# Minibinder replacements against a Bacillaceae nicotianamine synthase

The target is a nicotianamine synthase protein from Bacillaceae.

Target sequence: MTIIQTCTRFCEKMCCDYPVCARLGALYYAPIVDKEADLAKVCEGDRVLCIGGGRTPFTACLFAEKTGAAVTVIDNDPEVIEPAERFVKGWSLQKGDIDIVFEDGRFVNPSYYDLVHLALQVIPQAKIIEDLTELMARNGRGKLLYRTPRQFAEQQYPSCLLSAKGEECSDKAAHTGATMIGETVLFDASESSGAAFKAKKREVQAG

Starting minibinder: MRVLTKEEAKLFMEKFEETAIEFLERLEKGELSPVEKILFVFYVIGVNAFLSYQEEQVEEIKEEKREFVEEQKQ

Backbone model:
Amino acid sequence: MTIIQTCTRFCEKMCCDYPVCARLGALYYAPIVDKEADLAKVCEGDRVLCIGGGRTPFTACLFAEKTGAAVTVIDNDPEVIEPAERFVKGWSLQKGDIDIVFEDGRFVNPSYYDLVHLALQVIPQAKIIEDLTELMARNGRGKLLYRTPRQFAEQQYPSCLLSAKGEECSDKAAHTGATMIGETVLFDASESSGAAFKAKKREVQAG
Amino acid sequence: MRVLTKEEAKLFMEKFEETAIEFLERLEKGELSPVEKILFVFYVIGVNAFLSYQEEQVEEIKEEKREFVEEQKQ
């Protein structure tokens, strides 16, 4: 785990213990999630999956509150589940719904969801993106949002560097402010072309 | 605020990493007060904000240079 990732996990733990840190986190993530919800055109009643929500699933809470969506958050770390549930309860949502589930993001069936959101720190991000976009393209529907690091943080997220290469992009939003998140990329299977299929075919041949 | 050179940005990141490592070692030893922990959260946020601002300024300069060159061709 890189030093930036270690510091991020520390800040998450502080957000569980200190309301001032949680309010700061909400302030810094709100404009990111606003852009992401607009980018993917998320509506009330949509089913959203957040992969890798962590102890303080700010993204899920902000998505649900902004849009009224039904959000499922999965994480493959069992120690995260109870803290995340407490964090969501403390958020006291005015609209939308959140369910926290212990699950491995590698084996998700995207057909149950209108939108899948992949956190920056999920490993292996590139493989999960590849598998999800392939399944969505076969179904001809579904949307994937994934985050890429800012340039200064790229060395701290080497798995994200691999995912940024060769992946199809339907649209994207650039972010400003105090986060390590540079952009959010949208893949919309209803708009996708053969480019994603070609990129995946070449990567399989190389590996 | 001025834009750092590539060498200055690298040195800045090295100093941040050194500071973070020292902080995390003291955390493991139980040597930090609650105030010190909260201040480190602000420090991390401040470093991220500063680096994000640097990247945005570099991009703005590049766009201004492209616009200037394009205008001179007309």
């Amino acid at each position: 785990m890189t030093i930036i990732q270690t510091c991020t996990r520390f800040c998450e733990k502080m957000c569980c213990d200190y309301p001032v840190c949680a309010r700061l986190g909400a302030l810094y993530y709100a404009p990111i999630v606003d852009k992401e919800a607009d980018l993917a055109k998320v509506c009330e009643g949509d089913r959203v999956l957040c992969i890798g929500g962590g102890r303080t699933p700010f993204t899920a809470c902000l998505f649900a509150e902004k849009t009224g969506a039904a959000v499922t958050v999965i994480d493959n770390d069992p120690e995260v589940i109870e803290p995340a549930e407490r964090f969501v309860k403390g958020w006291s949502l005015q609209k939308g719904d959140i369910d926290i589930v212990f699950e491995d993001g590698r084996f998700v069936n995207p057909s149950y969801y209108d939108l899948v959101h992949l956190a920056l720190q999920v490993i292996p991000q590139a493989k999960i993106i590849e598998d999800l976009t392939e399944l969505m393209a076969r179904n001809g529907r579904g949307k994937l949002l994934y985050r890429t690091p800012r340039q200064f943080a790229e060395q701290q997220y080497p798995s994200c560097l691999l995912s940024a290469k060769g992946e199809e992009c339907s649209d994207k939003a650039a972010h400003t402010g105090a986060t390590m998140i540079g952009e959010t990329v949208l893949f919309d299977a209803s708009e996708s072309s053969g480019a994603a299929f070609k990129a995946k075919k070449r990567e399989v041949q190389a590996g | 605020m001025r834009v750092l050179t590539k060498e200055e940005a690298k040195l800045f990141m090295e100093k941040f990493e050194e500071t973070a490592i020292e902080f995390l070692e003291r955390l493991e030893k139980g040597e930090l007060s609650p105030v010190e922990k909260i201040l480190f959260v602000f420090y991390v946020i401040g470093v991220n904000a500063f680096l994000s601002y640097q990247e945005e300024q570099v991009e703005e300069i590049k766009e201004e240079k492209r616009e200037f060159v394009e205008e001179q061709k007309q």

Every structure and effect on binding here is a computed prediction, with no laboratory measurement behind it.

## I21K and S52E

This design is a poorer predicted binder than its parent, the starting sequence. The replacements add a positive charge to the binder's first helix and a negative charge to its second. Neither sequence docks convincingly, so contacts cannot explain the decline.

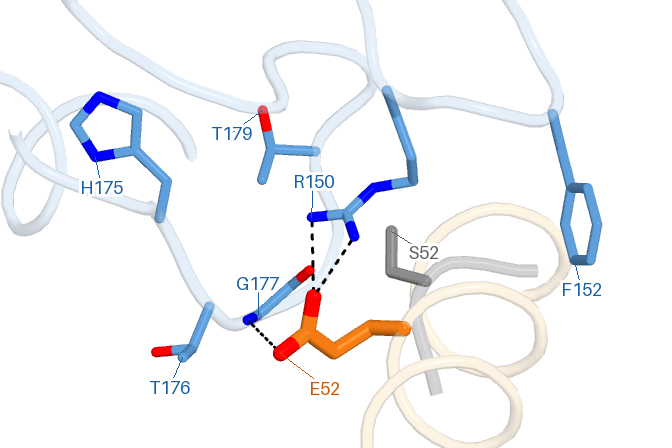
S52E near target R150, F152 and T179, with the old side chain gray, the new one orange and target residues blue. Only one of the repeated predictions is pictured each time, with dashes for its possible hydrogen bonds; the discussion ignores those that don't recur across predictions.

## I45N and S52F

Together, I45N and S52F are predicted to impair binding. In the second helix, a hydrophobic residue turns polar and a small polar one turns aromatic. The binder's placement remains uncertain, and the parent stays.

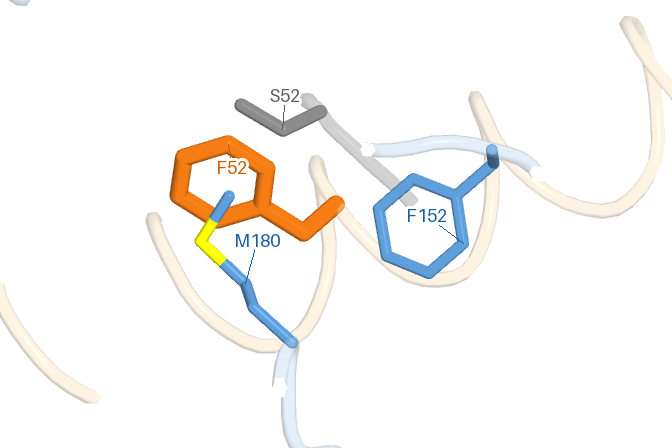
S52F near target F152 and M180, with the old binder laid onto the new pose.

## F16I and V44I

F16I with V44I is predicted to be neutral. Both sites, one in each helix, remain hydrophobic. No reliable binding mode emerges, and neither replacement is kept.

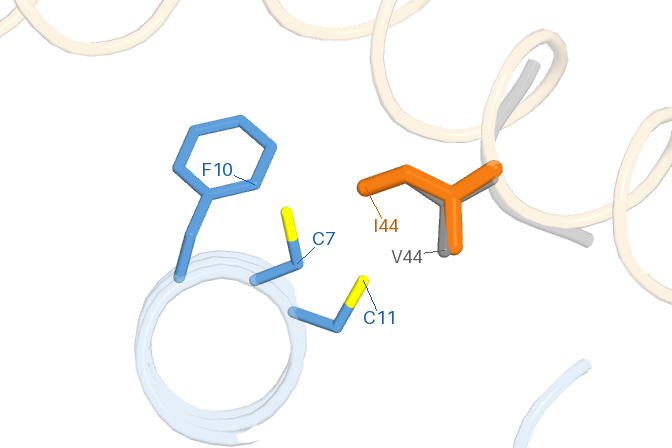
V44I near target C7, F10 and C11.

## L24A and L51V

The predicted effect of L24A with L51V is deleterious. Each helix loses hydrophobic bulk, but without a trustworthy pose the result cannot be traced to a contact. Both replacements are dropped.

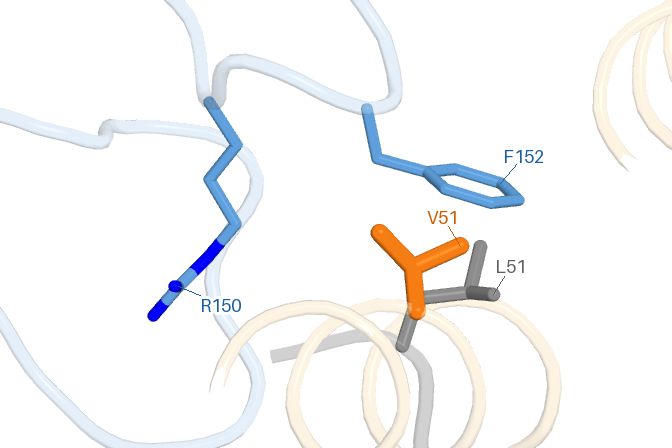
L51V near target R150 and F152.

## E17N and S52I

E17N and S52I give a poorer predicted binder. The first helix loses a charge, and the second trades a hydroxyl for a branched hydrocarbon. Docking is still too uncertain to interpret, and the starting sequence remains the parent.

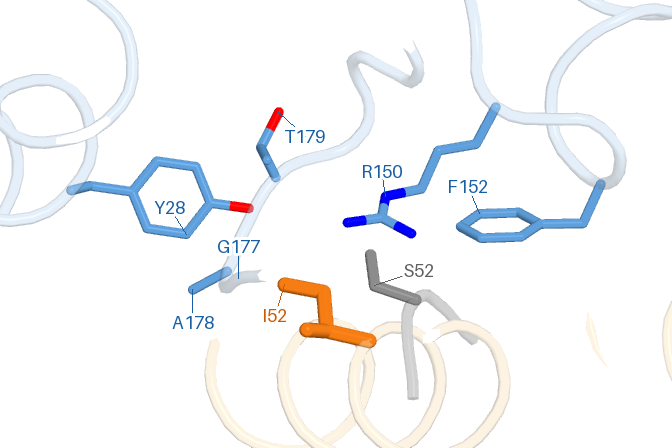
S52I near target R150, F152 and T179.

## L27Y

L27Y is predicted to improve binding greatly. The binder now takes a defined position, with Y27 in its first helix lying against target F10 and M14. A broad aromatic ring suits these hydrophobic helical residues and may help anchor the rest of the interface. This design becomes the parent.

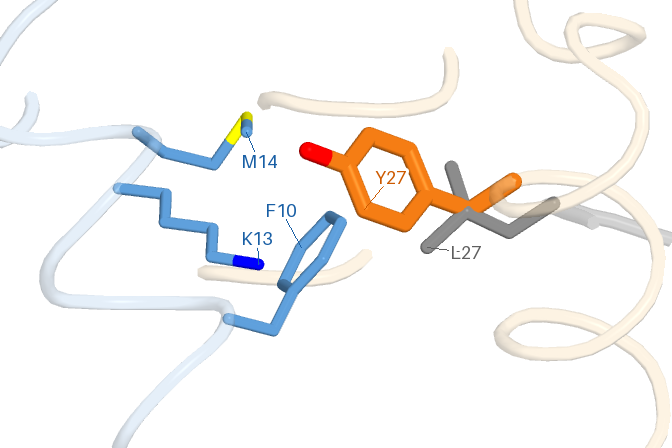
L27Y beside target F10, K13 and M14.

## E55R and E56D

This pair is predicted to be strongly deleterious. In the parent, E55 of the second helix rests against target R150, Q151 and F152 and hydrogen-bonds to the backbone of the last two. R55 exchanges all of this for a hydrogen bond to the target's H175 backbone. Binder D56 keeps the glutamate's salt bridge with target R150 and packing on T176, but loses its hydrogen bond to the G177 backbone.

Binder K37 also separates from target Y18, and binder S52 from R150. A positive charge beside R150 is a plausible liability, though the two replacements cannot be judged separately. The parent stays.

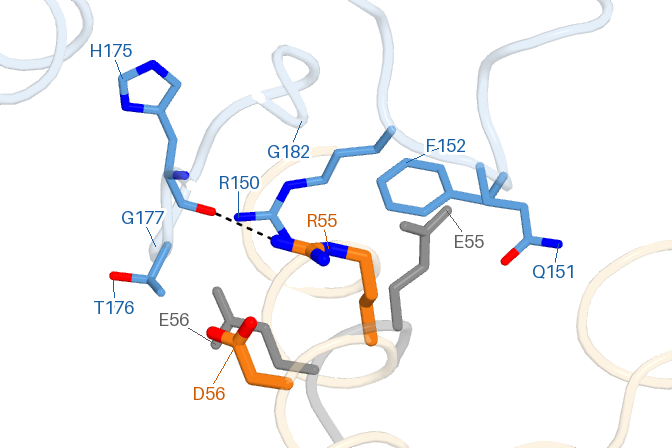
E55R and E56D among target R150, Q151, F152, H175, T176 and G177.

## Y27L and S52A

Y27L with S52A makes a much poorer predicted binder. The restored leucine touches target F10 but does not reach M14. Binder S52 packs against target R150 and hydrogen-bonds to the T179 backbone, whereas alanine has no hydroxyl and only grazes these loops.

Binder N48 gains contact with target M180, but binder A20, L24 and K37 lose their packing on target I3, F10 and Y18, respectively. Undoing L27Y probably accounts for some of the decline, leaving the serine's share unclear. The parent keeps Y27 and S52.

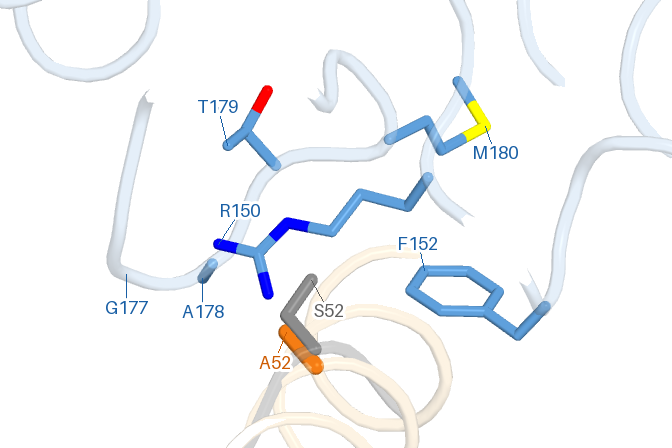
S52A beside target R150, F152, G177, A178 and T179.

## T5S

T5S is predicted to leave binding essentially unchanged. The position lies in a binder loop where neither residue makes lasting contact with the target, consistent with a dispensable methyl group. The parent retains threonine.

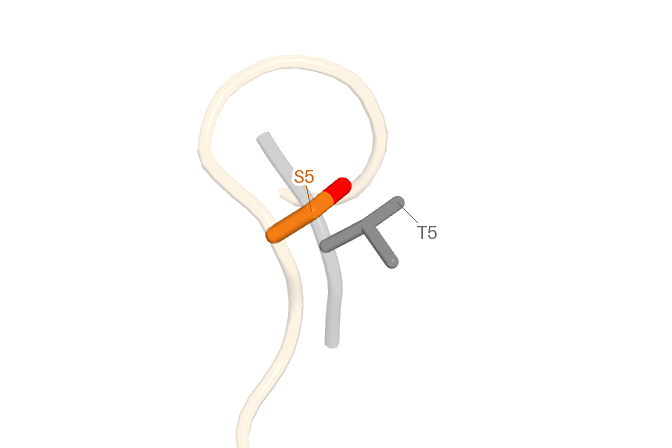
T5S, with no target residue close enough to be drawn.

## F42I and E55A

These replacements are predicted to impair binding. In the second helix, F42 packs against target L24, which the smaller isoleucine hardly reaches. Binder A55 only brushes target R150 and F152, and lacks the carboxylate that can accept hydrogen bonds from the Q151 and F152 backbone. Either loss could matter, and a new contact between binder N48 and target M180 apparently does not compensate. Neither replacement is kept.

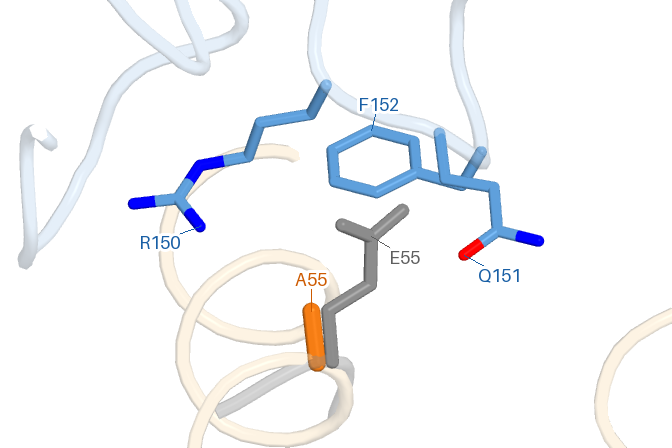
E55A beside target R150, Q151 and F152.

## L24F and E56D

L24F with E56D is a better predicted binder than the parent. Binder L24 touches target T6 and F10, while phenylalanine extends along the same target helix to I3 and C7 as well. Binder D56 gives up packing on target T176 but preserves the R150 salt bridge and the G177 backbone hydrogen bond.

Nearby, binder S52 gains a backbone hydrogen bond with target R150, and binder E55 forms a salt bridge with it. Binder Y27 loses contact with target M14, as does binder K37 with target Y18. The gain could reflect wider aromatic packing, a better polar network around R150, or both. Both replacements pass into the new parent.

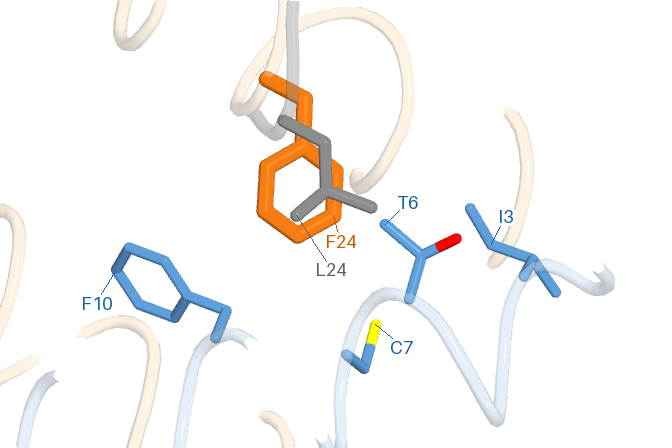
L24F against target I3, T6, C7 and F10.

## I45H and N48F

The combination of I45H and N48F is predicted to be beneficial. In the second helix, H45 preserves the isoleucine's contact with target L24 and adds target Y28. Binder N48 packs on target T179 and hydrogen-bonds to the M180 backbone; F48 instead packs against I4 and M180.

Binder F42 also gains target V20, and binder Y53 gains target A178. The two new rings seem to cover this largely nonpolar surface well enough to outweigh the lost hydrogen bond, although neither is tested alone. This design becomes the parent.

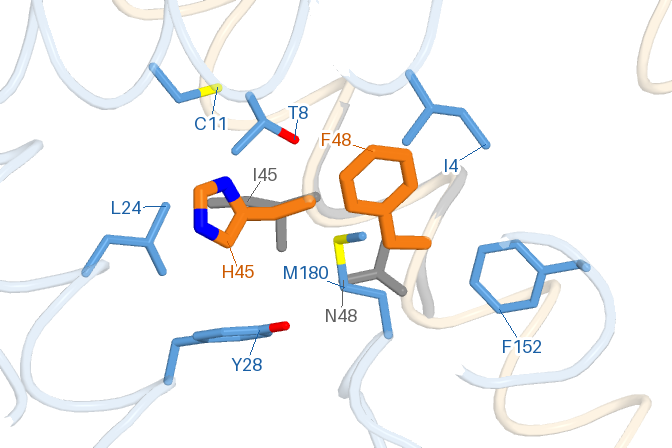
N48F and I45H among target I4, L24, Y28 and M180.

## F24A and K37Y

F24A and K37Y are predicted to impair binding severely. In the current parent, F24 covers target T6, C7 and F10, and K37 of the second helix lies along target F10, M14 and Y18. The new design has no dependable pose at all. Removing one ring and crowding in another could each disrupt the packing around target F10. The parent stays.

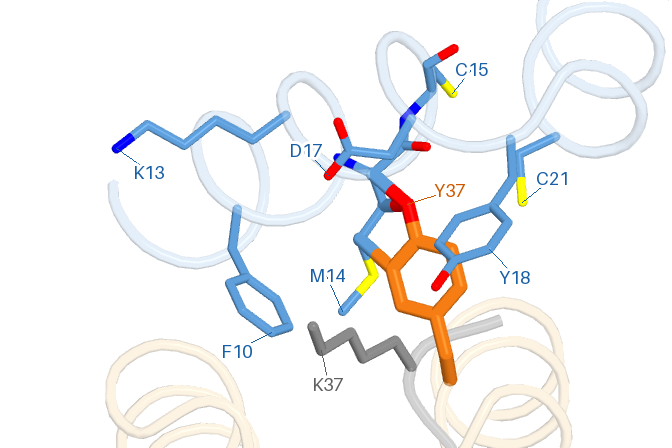
K37Y near target F10, M14 and Y18.

## K37E and I38L

Predicted binding is poorer with K37E and I38L. Binder E37 still packs on target F10 and M14, but hydrogen-bonds to Y18 instead of packing against it. Binder I38 contacts target Y18, V20 and C21, of which leucine keeps only Y18.

Binder S52 also gains contact with target A178 while losing a hydrogen bond to R150. The reduced packing suggests that side-chain shape matters here as well as hydrophobicity, though the charge reversal may contribute. Both replacements are discarded.

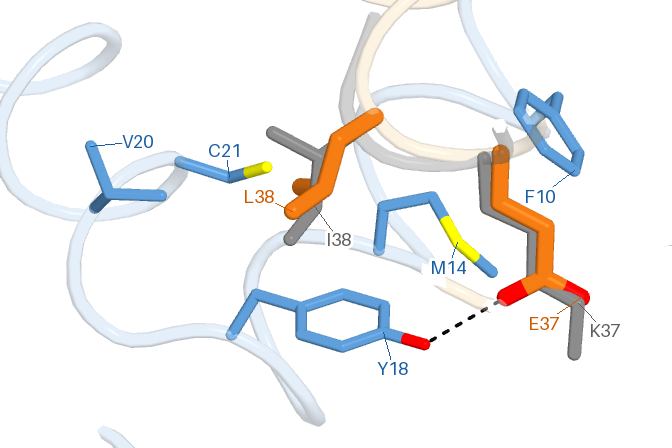
K37E and I38L beside target F10, M14, Y18, V20 and C21.

## F16E and D56N

This design is predicted to bind less well than the parent. F16 in the first helix packs on target C7, whereas glutamate finds no stable partner. Binder N56 still touches target T176, but the R150 salt bridge becomes a hydrogen bond, and its backbone partner shifts from G177 to T176. Binder S52 picks up target A178. Losing either the nonpolar contact or the charge pair could explain the result. The parent is retained.

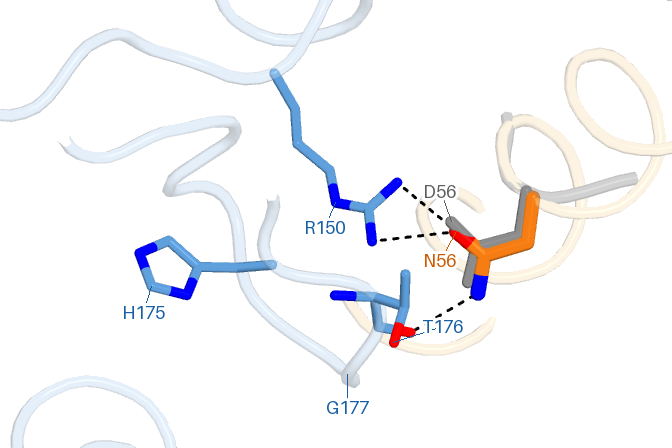
D56N beside target R150, H175, T176 and G177.

## F48N and S52E

F48N with S52E is predicted to be highly deleterious. Binder N48 packs against and hydrogen-bonds to target T179, giving up the phenylalanine's contacts with I4 and M180. Binder E52 replaces the serine's hydrogen bonds to target R150 and T179 with an R150 salt bridge and hydrogen bonds to the G177 and A178 backbone.

Although binder F24 regains target I3, binder Y53 loses target G177 and A178, and binder D56 loses its G177 hydrogen bond. The longer glutamate may displace its neighbors from the loop, adding to the possible cost of removing F48. The parent stays.

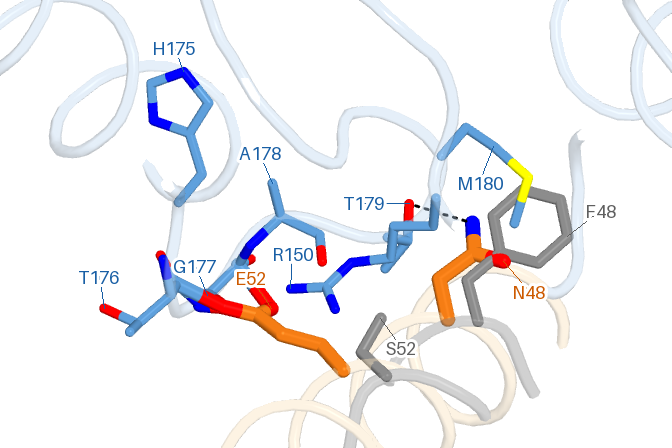
S52E and F48N among target R150, G177, A178, T179 and M180.

## The best design and what the target favors

The best design carries L24F, L27Y, I45H, N48F and E56D. It has a confidently modelled interface and is a far better predicted binder than the starting sequence.

Final minibinder: MRVLTKEEAKLFMEKFEETAIEFFERYEKGELSPVEKILFVFYVHGVFAFLSYQEDQVEEIKEEKREFVEEQKQ

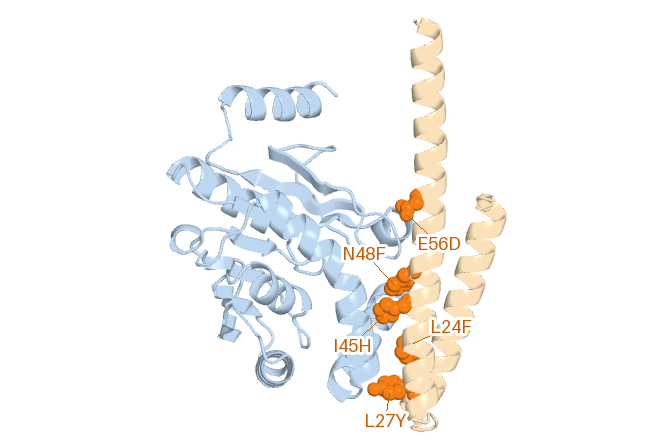
The final complex, with the target pale blue, the binder pale orange and side chains that differ from the start as orange spheres.

The predictions favor broad hydrophobic coverage of the target's N-terminal helices. Binder F16, F24 and Y27 supply rings against target C7 and F10; only Y27's benefit is shown in isolation. The second helix adds F40, V41 and V44 around target C7, F10 and C11, with a long K37 and a branched I38 near target Y18. Rings at binder 42, 45 and 48 extend the coverage to target V20, L24, Y28, I4 and M180.

Around target R150 and the T176–T179 loop, the predictions favor a small hydroxyl side chain at binder 52 and acids at 55 and 56, pairing with the arginine and the nearby backbone.

They argue against shrinking the interface rings, removing or reversing the charges at binder 55 and 56, and replacing K37, I38 or S52. Most of these cautions come from paired replacements, so individual contributions remain uncertain.